Client: My target is YraA, a putative cysteine protease. What is the site like?

Consultant: It spans helices, strands and loops, mixing aromatic side chains with acidic and small polar ones.

Client: The target sequence is: MSTLQSSTRLQGKKIAILATDGFEQSELLSPRDALLNAGADIDIVSVKEGEITGWDEDKWGEKVSVDKLVTNASASDYDALMLPGGLFNPDTLRQDKHAKAFIDGFFGAEKNKPVAAICHAPWLLAEINKLRDRTVTSFPSIKSDLINAGANWVDEEVSVDQGLVTSRSPADLEAFNAKFIEEILEGKHQAH

My starting design, a 64-residue minibinder, is: SLLDYFRNGELPEYLYDEIFQYYRYYYDDNISRSEFYRLSDEEIDRVLREFAERFPSTMEDYRI

Co-folded model of the target and the binder:
């Protein structure tokens, strides 16, 4: 992979990362860096202004700046969505009506934009009923929630289902990032 | 009981990790894992019940 091709693959793409405090640090930073290195524009979207603080395995970690409050964000401004995990981040977001409405905007009647969700983040998709008949993976502790939401749950490092990319944990990030970038490039049709 | 599963080492490792993270997030972010396991049965039982109420599907195989 050439440096120039890698740095321009996503030129002109704008990607939202929706997160709040308690995001698993590597699951935000690694995809963000991969997307930036591929030439995308990134907004960190959150339910709060200022900064959000990551969770680094079992303790508080790094802070990241929030680019846009979710109440001021529209899915129509973005080409794709990435949802990092952590236990606390998606648990908080799945209870927030504005976060749910923002995510819902990536799924249309005729168009679906690429969405990537890792670890506990697929909870958010279960909450808004976007997992029926979809093949997904996740952190194992939420498996029953996803199955109850109608998903076909698999134990894979990455699952790709027509623009929906899911993975289990930080060990899967290399495959997660690679497949998400591929889906963003293929998402020129807007829906599959 | 949930307490018996916890004390007897009968939960999956990822659940011990999540319960410990839960405790550090909501109660004491400086507690070590060994200090957490040495908490009283009453304290652990309270935390386990809260965790199971918040994440019922996660804990459904261990409810009595």
């Amino acid at each position: 992979m050439s440096t120039l091709q890698s740095s321009t693959r996503l030129q002109g793409k704008k990607i939202a990362i929706l997160a709040t405090d308690g995001f698993e640090q590597s699951e935000l930073l690694s995809p963000r860096d991969a997307l930036l290195n591929a030439g995308a524009d990134i907004d960190i979207v959150s339910v709060k202004e200022g900064e959000i603080t990551g969770w680094d395995e079992d303790k508080w970690g790094e802070k990241v700046s929030v680019d846009k409050l979710v109440t001021n964000a529209s899915a129509s401004d973005y080409d794709a969505l990435m949802l990092p995990g952590g236990l606390f981040n998606p648990d908080t977001l799945r209870q927030d009506k504005h976060a749910k409405a923002f995510i819902d905007g990536f799924f249309g009647a005729e168009k679906n934009k690429p969405v990537a969700a890792i670890c506990h983040a697929p909870w958010l998709l279960a909450e808004i009923n976007k997992l029926r008949d979809r093949t997904v993976t996740s952190f194992p502790s939420i498996k029953s929630d996803l199955i109850n939401a109608g998903a076909n749950w698999v134990d894979e490092e990455v699952s790709v289902d027509q623009g929906l990319v899911t993975s289990r944990s930080p060990a899967d990030l290399e495959a997660f990032n690679a497949k998400f970038i591929e889906e963003i490039l293929e998402g020129k049709h807007q829906a599959h | 009981s949930l307490l018996d599963y916890f004390r007897n080492g009968e939960l999956p490792e990822y659940l011990y990790d999540e319960i410990f993270q839960y405790y550090r997030y909501y109660y004491d972010d400086n507690i070590s894992r060994s200090e957490f396991y040495r908490l009283s049965d009453e304290e652990i039982d309270r935390v386990l019940r809260e965790f199971a109420e918040r994440f019922p599907s996660t804990m459904e195989d261990y409810r009595i």

Consultant: All structures and outcomes here come from prediction, so real binding may differ.

Client: What does E18->Y do to the binder?

Consultant: It is expected to hurt badly. E18, in the binder's second helix, hydrogen-bonds to target H120 and S141 and rests against F139. With tyrosine, no reliable complex emerges. A bulky neutral ring probably cannot replace a carboxylate between those polar partners.

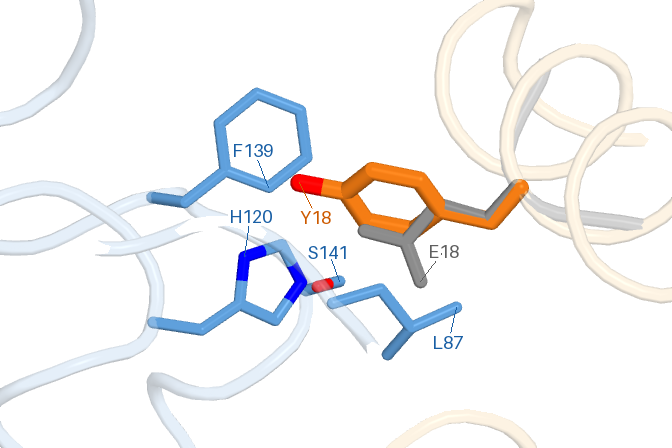
E18->Y overlaid on the earlier pose near target H120, F139 and S141, with the old side chain gray, the new one orange and target residues blue. Each close-up shows one of several predicted models, with close polar atoms joined by dashes; the description keeps to bonds found in a majority of the models.

Client: And Y25->R, in the same helix?

Consultant: Predicted binding stays about level. Tyrosine lies against target W55, W60 and F88, while arginine keeps only F88. Binder R24 loses its salt bridge to target D58, but binder D29 gains a hydrogen bond to W60 and binder Y22 meets F88. These shifts may cancel out. Y25 stays.

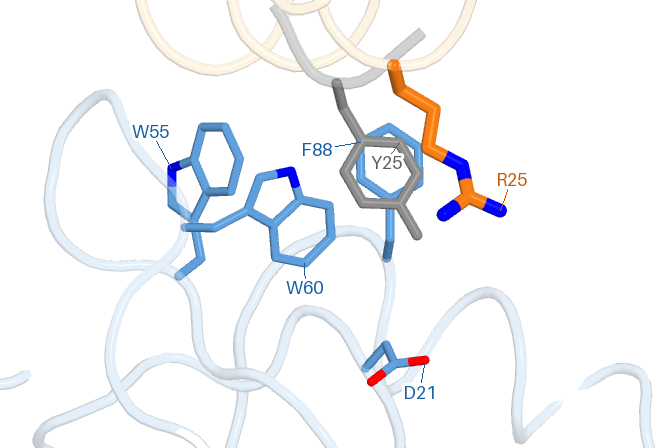
Y25->R with target W55, W60 and F88.

Client: How does F55->H fare?

Consultant: The modelled interaction gets much weaker. From a binder loop, F55 nestles against target L87, D91 and W123. Histidine leaves the binder's placement uncertain, suggesting that this largely greasy patch needs more than a small, polar ring.

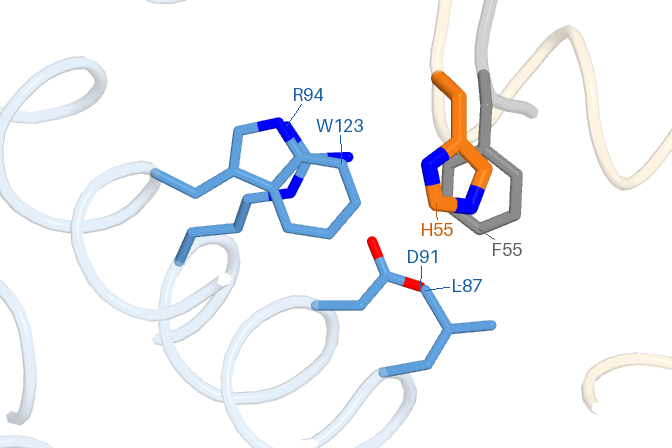
F55->H beside target L87, D91 and W123.

Client: What about S57->Y in that loop?

Consultant: It gives a poorer predicted binder. Serine hydrogen-bonds to target D145. Tyrosine spreads across S144, D145 and N148 without that bond, and covering polar groups apparently does not repay the loss.

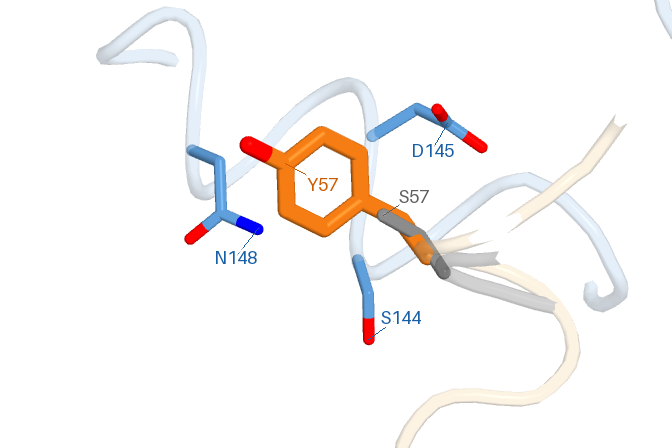
S57->Y near target S144, D145 and N148.

Client: What happens with E18->H?

Consultant: It is predicted to impair binding severely. No dependable arrangement takes the place of glutamate's bonds to target H120 and S141. Histidine can hydrogen-bond, but presumably lacks the right charge and shape.

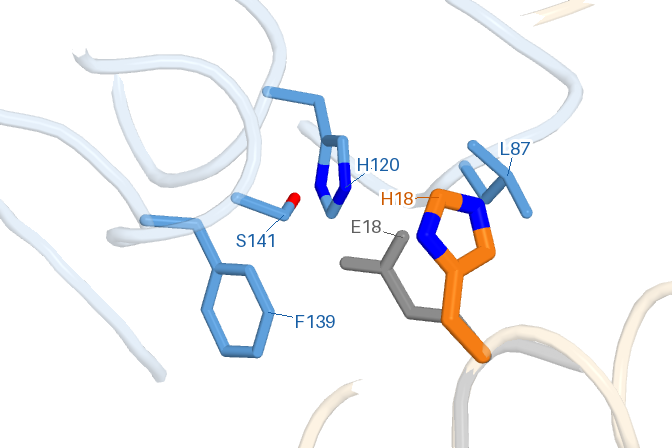
E18->H superimposed on the earlier pose, with target H120, F139 and S141.

Client: And Y25->I?

Consultant: This is a far poorer predicted binder. Tyrosine's contacts with target W55, W60 and F88 give way to an uncertain docking. Since arginine is tolerated, length and a flat end may suit these aromatics better than a short, branched hydrocarbon.

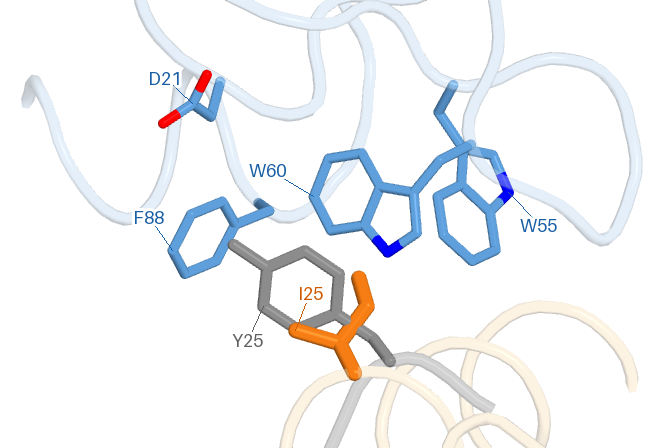
Y25->I among target W55, W60 and F88.

Client: What does D29->A do?

Consultant: The modelled interaction is much the same. This loop aspartate only grazes target W60, and alanine makes no lasting contact. Binder Y26 gains a hydrogen bond to target D91 and binder E18 leans on H120, without a net benefit. D29 stays.

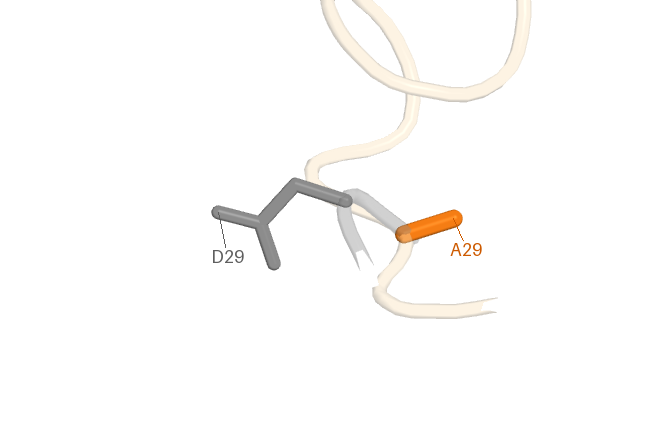
D29->A, with the old binder laid onto the new pose.

Client: How about Y26->S?

Consultant: That is expected to hurt. Y26, in the second helix, sits against target F88, which serine fails to reach. Binder Y22 picks up a contact with F88, but seemingly cannot make up for the missing ring.

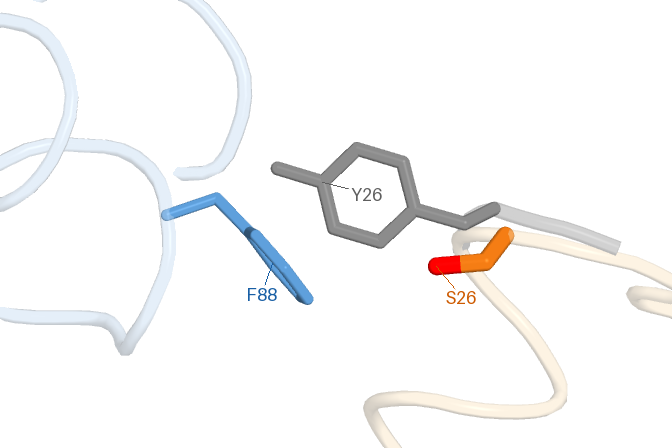
Y26->S next to target F88.

Client: And T58->V?

Consultant: The modelled interaction gets weaker. This loop threonine touches target S141 and hydrogen-bonds to its backbone. Valine, similar in shape, keeps the touch but has no hydroxyl, which points to the bond as the valuable part.

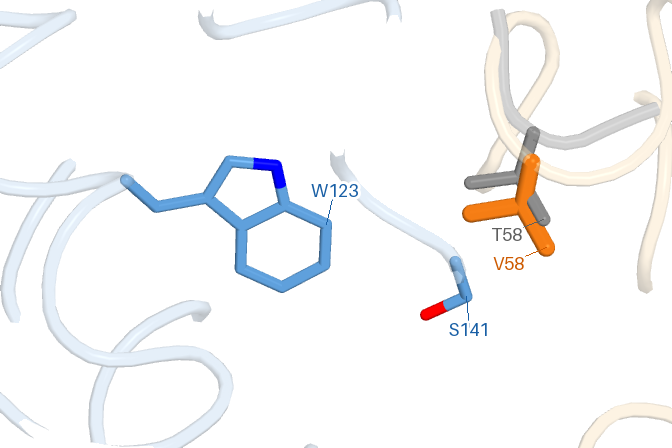
T58->V with target W123 and S141.

Client: What comes of E18->G?

Consultant: Predicted binding falls sharply. Glycine offers no side chain to target H120, F139 or S141, and the complex cannot be placed with confidence. It may also loosen the helix. So added bulk alone is unlikely to explain the losses at this position.

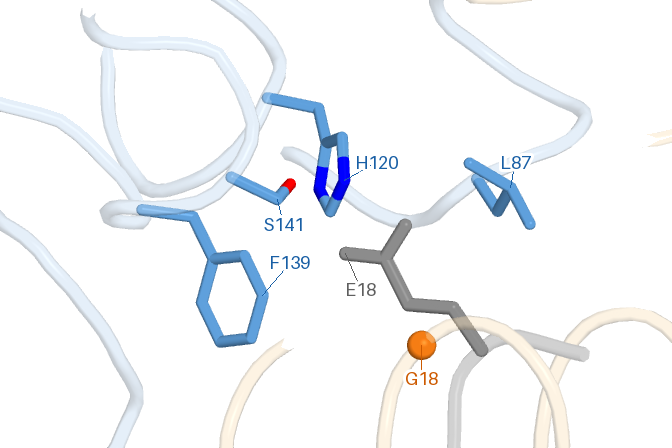
E18->G near target H120, F139 and S141.

Client: What about L15->M?

Consultant: It is predicted to impair binding. L15, in the second helix, just brushes target S141. Methionine has no stable contact, and binder Y26 loses touch with target F88. A subtle shift of the helix is possible, but the contacts leave the cause unclear.

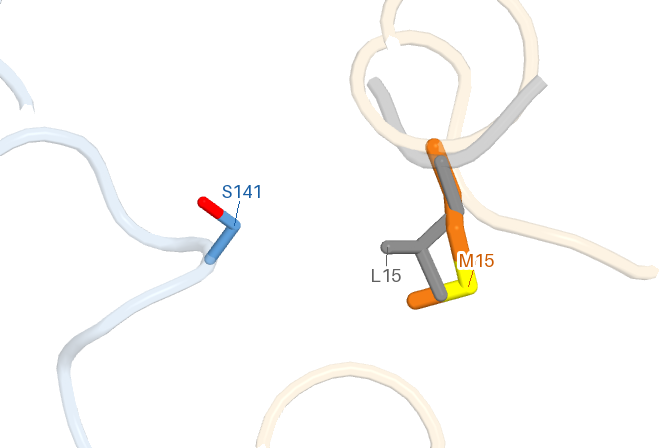
L15->M beside target S141.

Client: How does Q21->N fare?

Consultant: The modelled interaction gets stronger. In the second helix, glutamine hydrogen-bonds to target W55 and touches F88. The shorter asparagine instead bonds to the backbone of target E57 and rests on D58, while binder E18 trades F139 for L87. An amide holding the loop's backbone may seat the helix better. This becomes the best design so far.

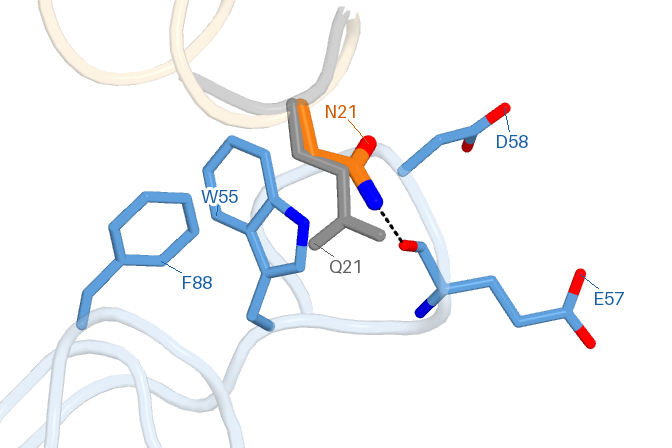
Q21->N with target W55, E57, D58 and F88.

Client: And S57->N on top of that?

Consultant: It is expected to help. Asparagine preserves serine's hydrogen bond to target D145 and also fits against that residue. Tyrosine adds contact but loses the bond, so the benefit probably comes from having both. The best design so far now carries Q21->N/S57->N.

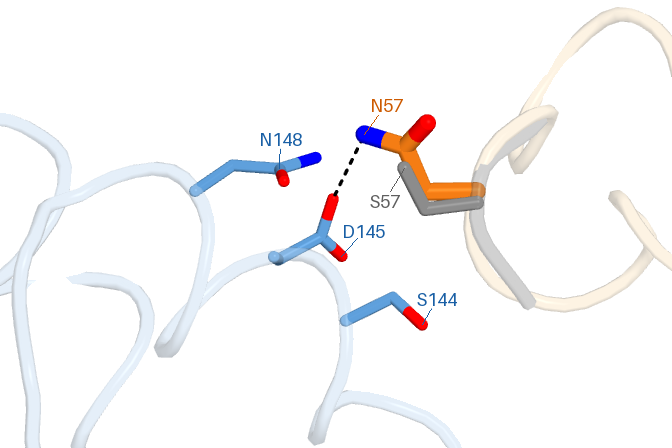
S57->N near target S144, D145 and N148.

Client: What does E18->D do in that design?

Consultant: It makes a poorer predicted binder, though the drop is milder than the earlier ones at this position. Aspartate still hydrogen-bonds to target H120 and S141, but rests on F139 rather than L87 and H120. The carboxylate seems to matter most, with glutamate's extra length improving the fit. E18 stays.

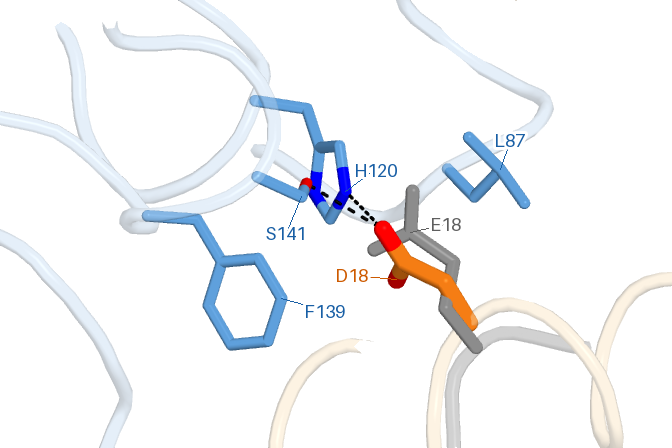
E18->D among target L87, H120, F139 and S141.

Client: What about R63->K?

Consultant: Predicted binding is essentially unchanged. Neither residue engages the target steadily from this loop near the binder's end, and the charge is conserved. R63 stays.

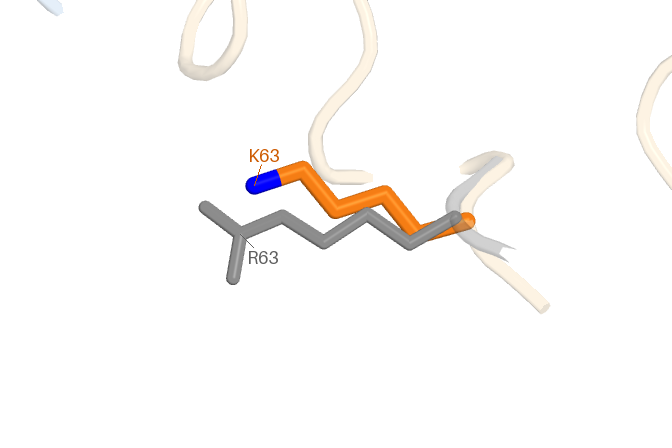
A close-up of R63->K, with no target residue near enough to draw.

Client: And N30->S?

Consultant: It is expected to make little difference. Both small polar residues lack a consistent target contact from this loop, so the change is not kept.

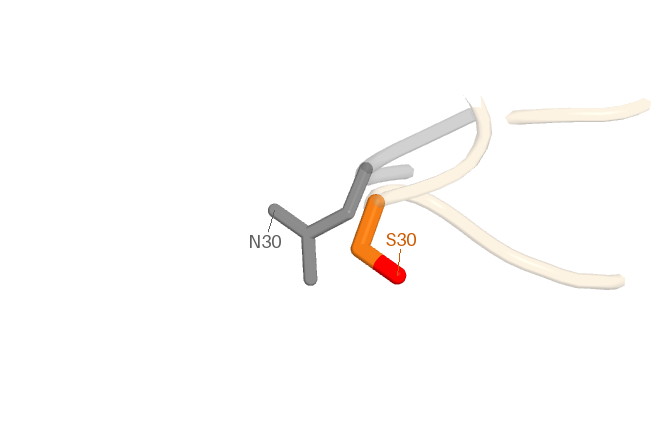
A close-up of N30->S, with no target residue in range.

Client: Which design is best overall?

Consultant: The one with Q21->N/S57->N, a far better predicted binder than the start, with a confidently modelled interface. Its sequence is: SLLDYFRNGELPEYLYDEIFNYYRYYYDDNISRSEFYRLSDEEIDRVLREFAERFPNTMEDYRI

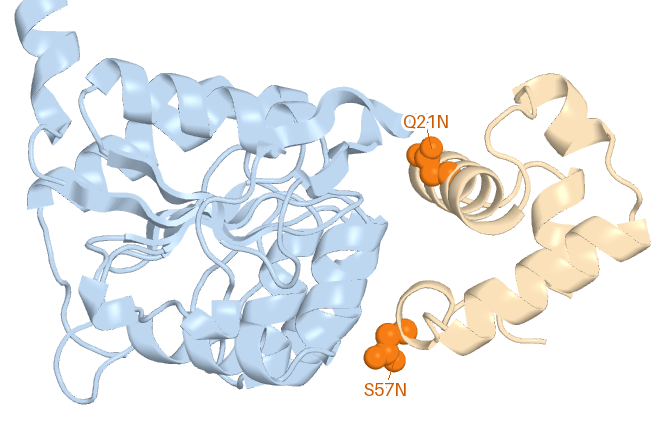
The whole final complex, with the target pale blue, the binder pale orange and the side chains of Q21->N/S57->N as orange spheres.

Client: So what does this target want from a binder?

Consultant: The predictions favor glutamate at binder position 18, bonding to target H120 and S141, and phenylalanine at 55, against target L87 and W123. They favor tyrosines at 25 and 26 around target F88, although arginine is tolerated at 25. Compact polar groups suit the other anchors: binder N21 for the backbone of target E57, N57 for target D145, and T58 for the backbone of target S141.

Binder Y14 also covers target F139, P140 and S141, binder R24 and R54 form salt bridges with target D58 and D91, and binder E60 bonds to target S144, though no change probes these directly.

The predictions argue most strongly against losing the carboxylate at 18, or placing histidine at 55 or isoleucine at 25. They also disfavor aspartate at 18, serine at 26, methionine at 15, and giving up the hydrogen bonds at 57 or 58. The changes at 29, 30 and 63 matter little.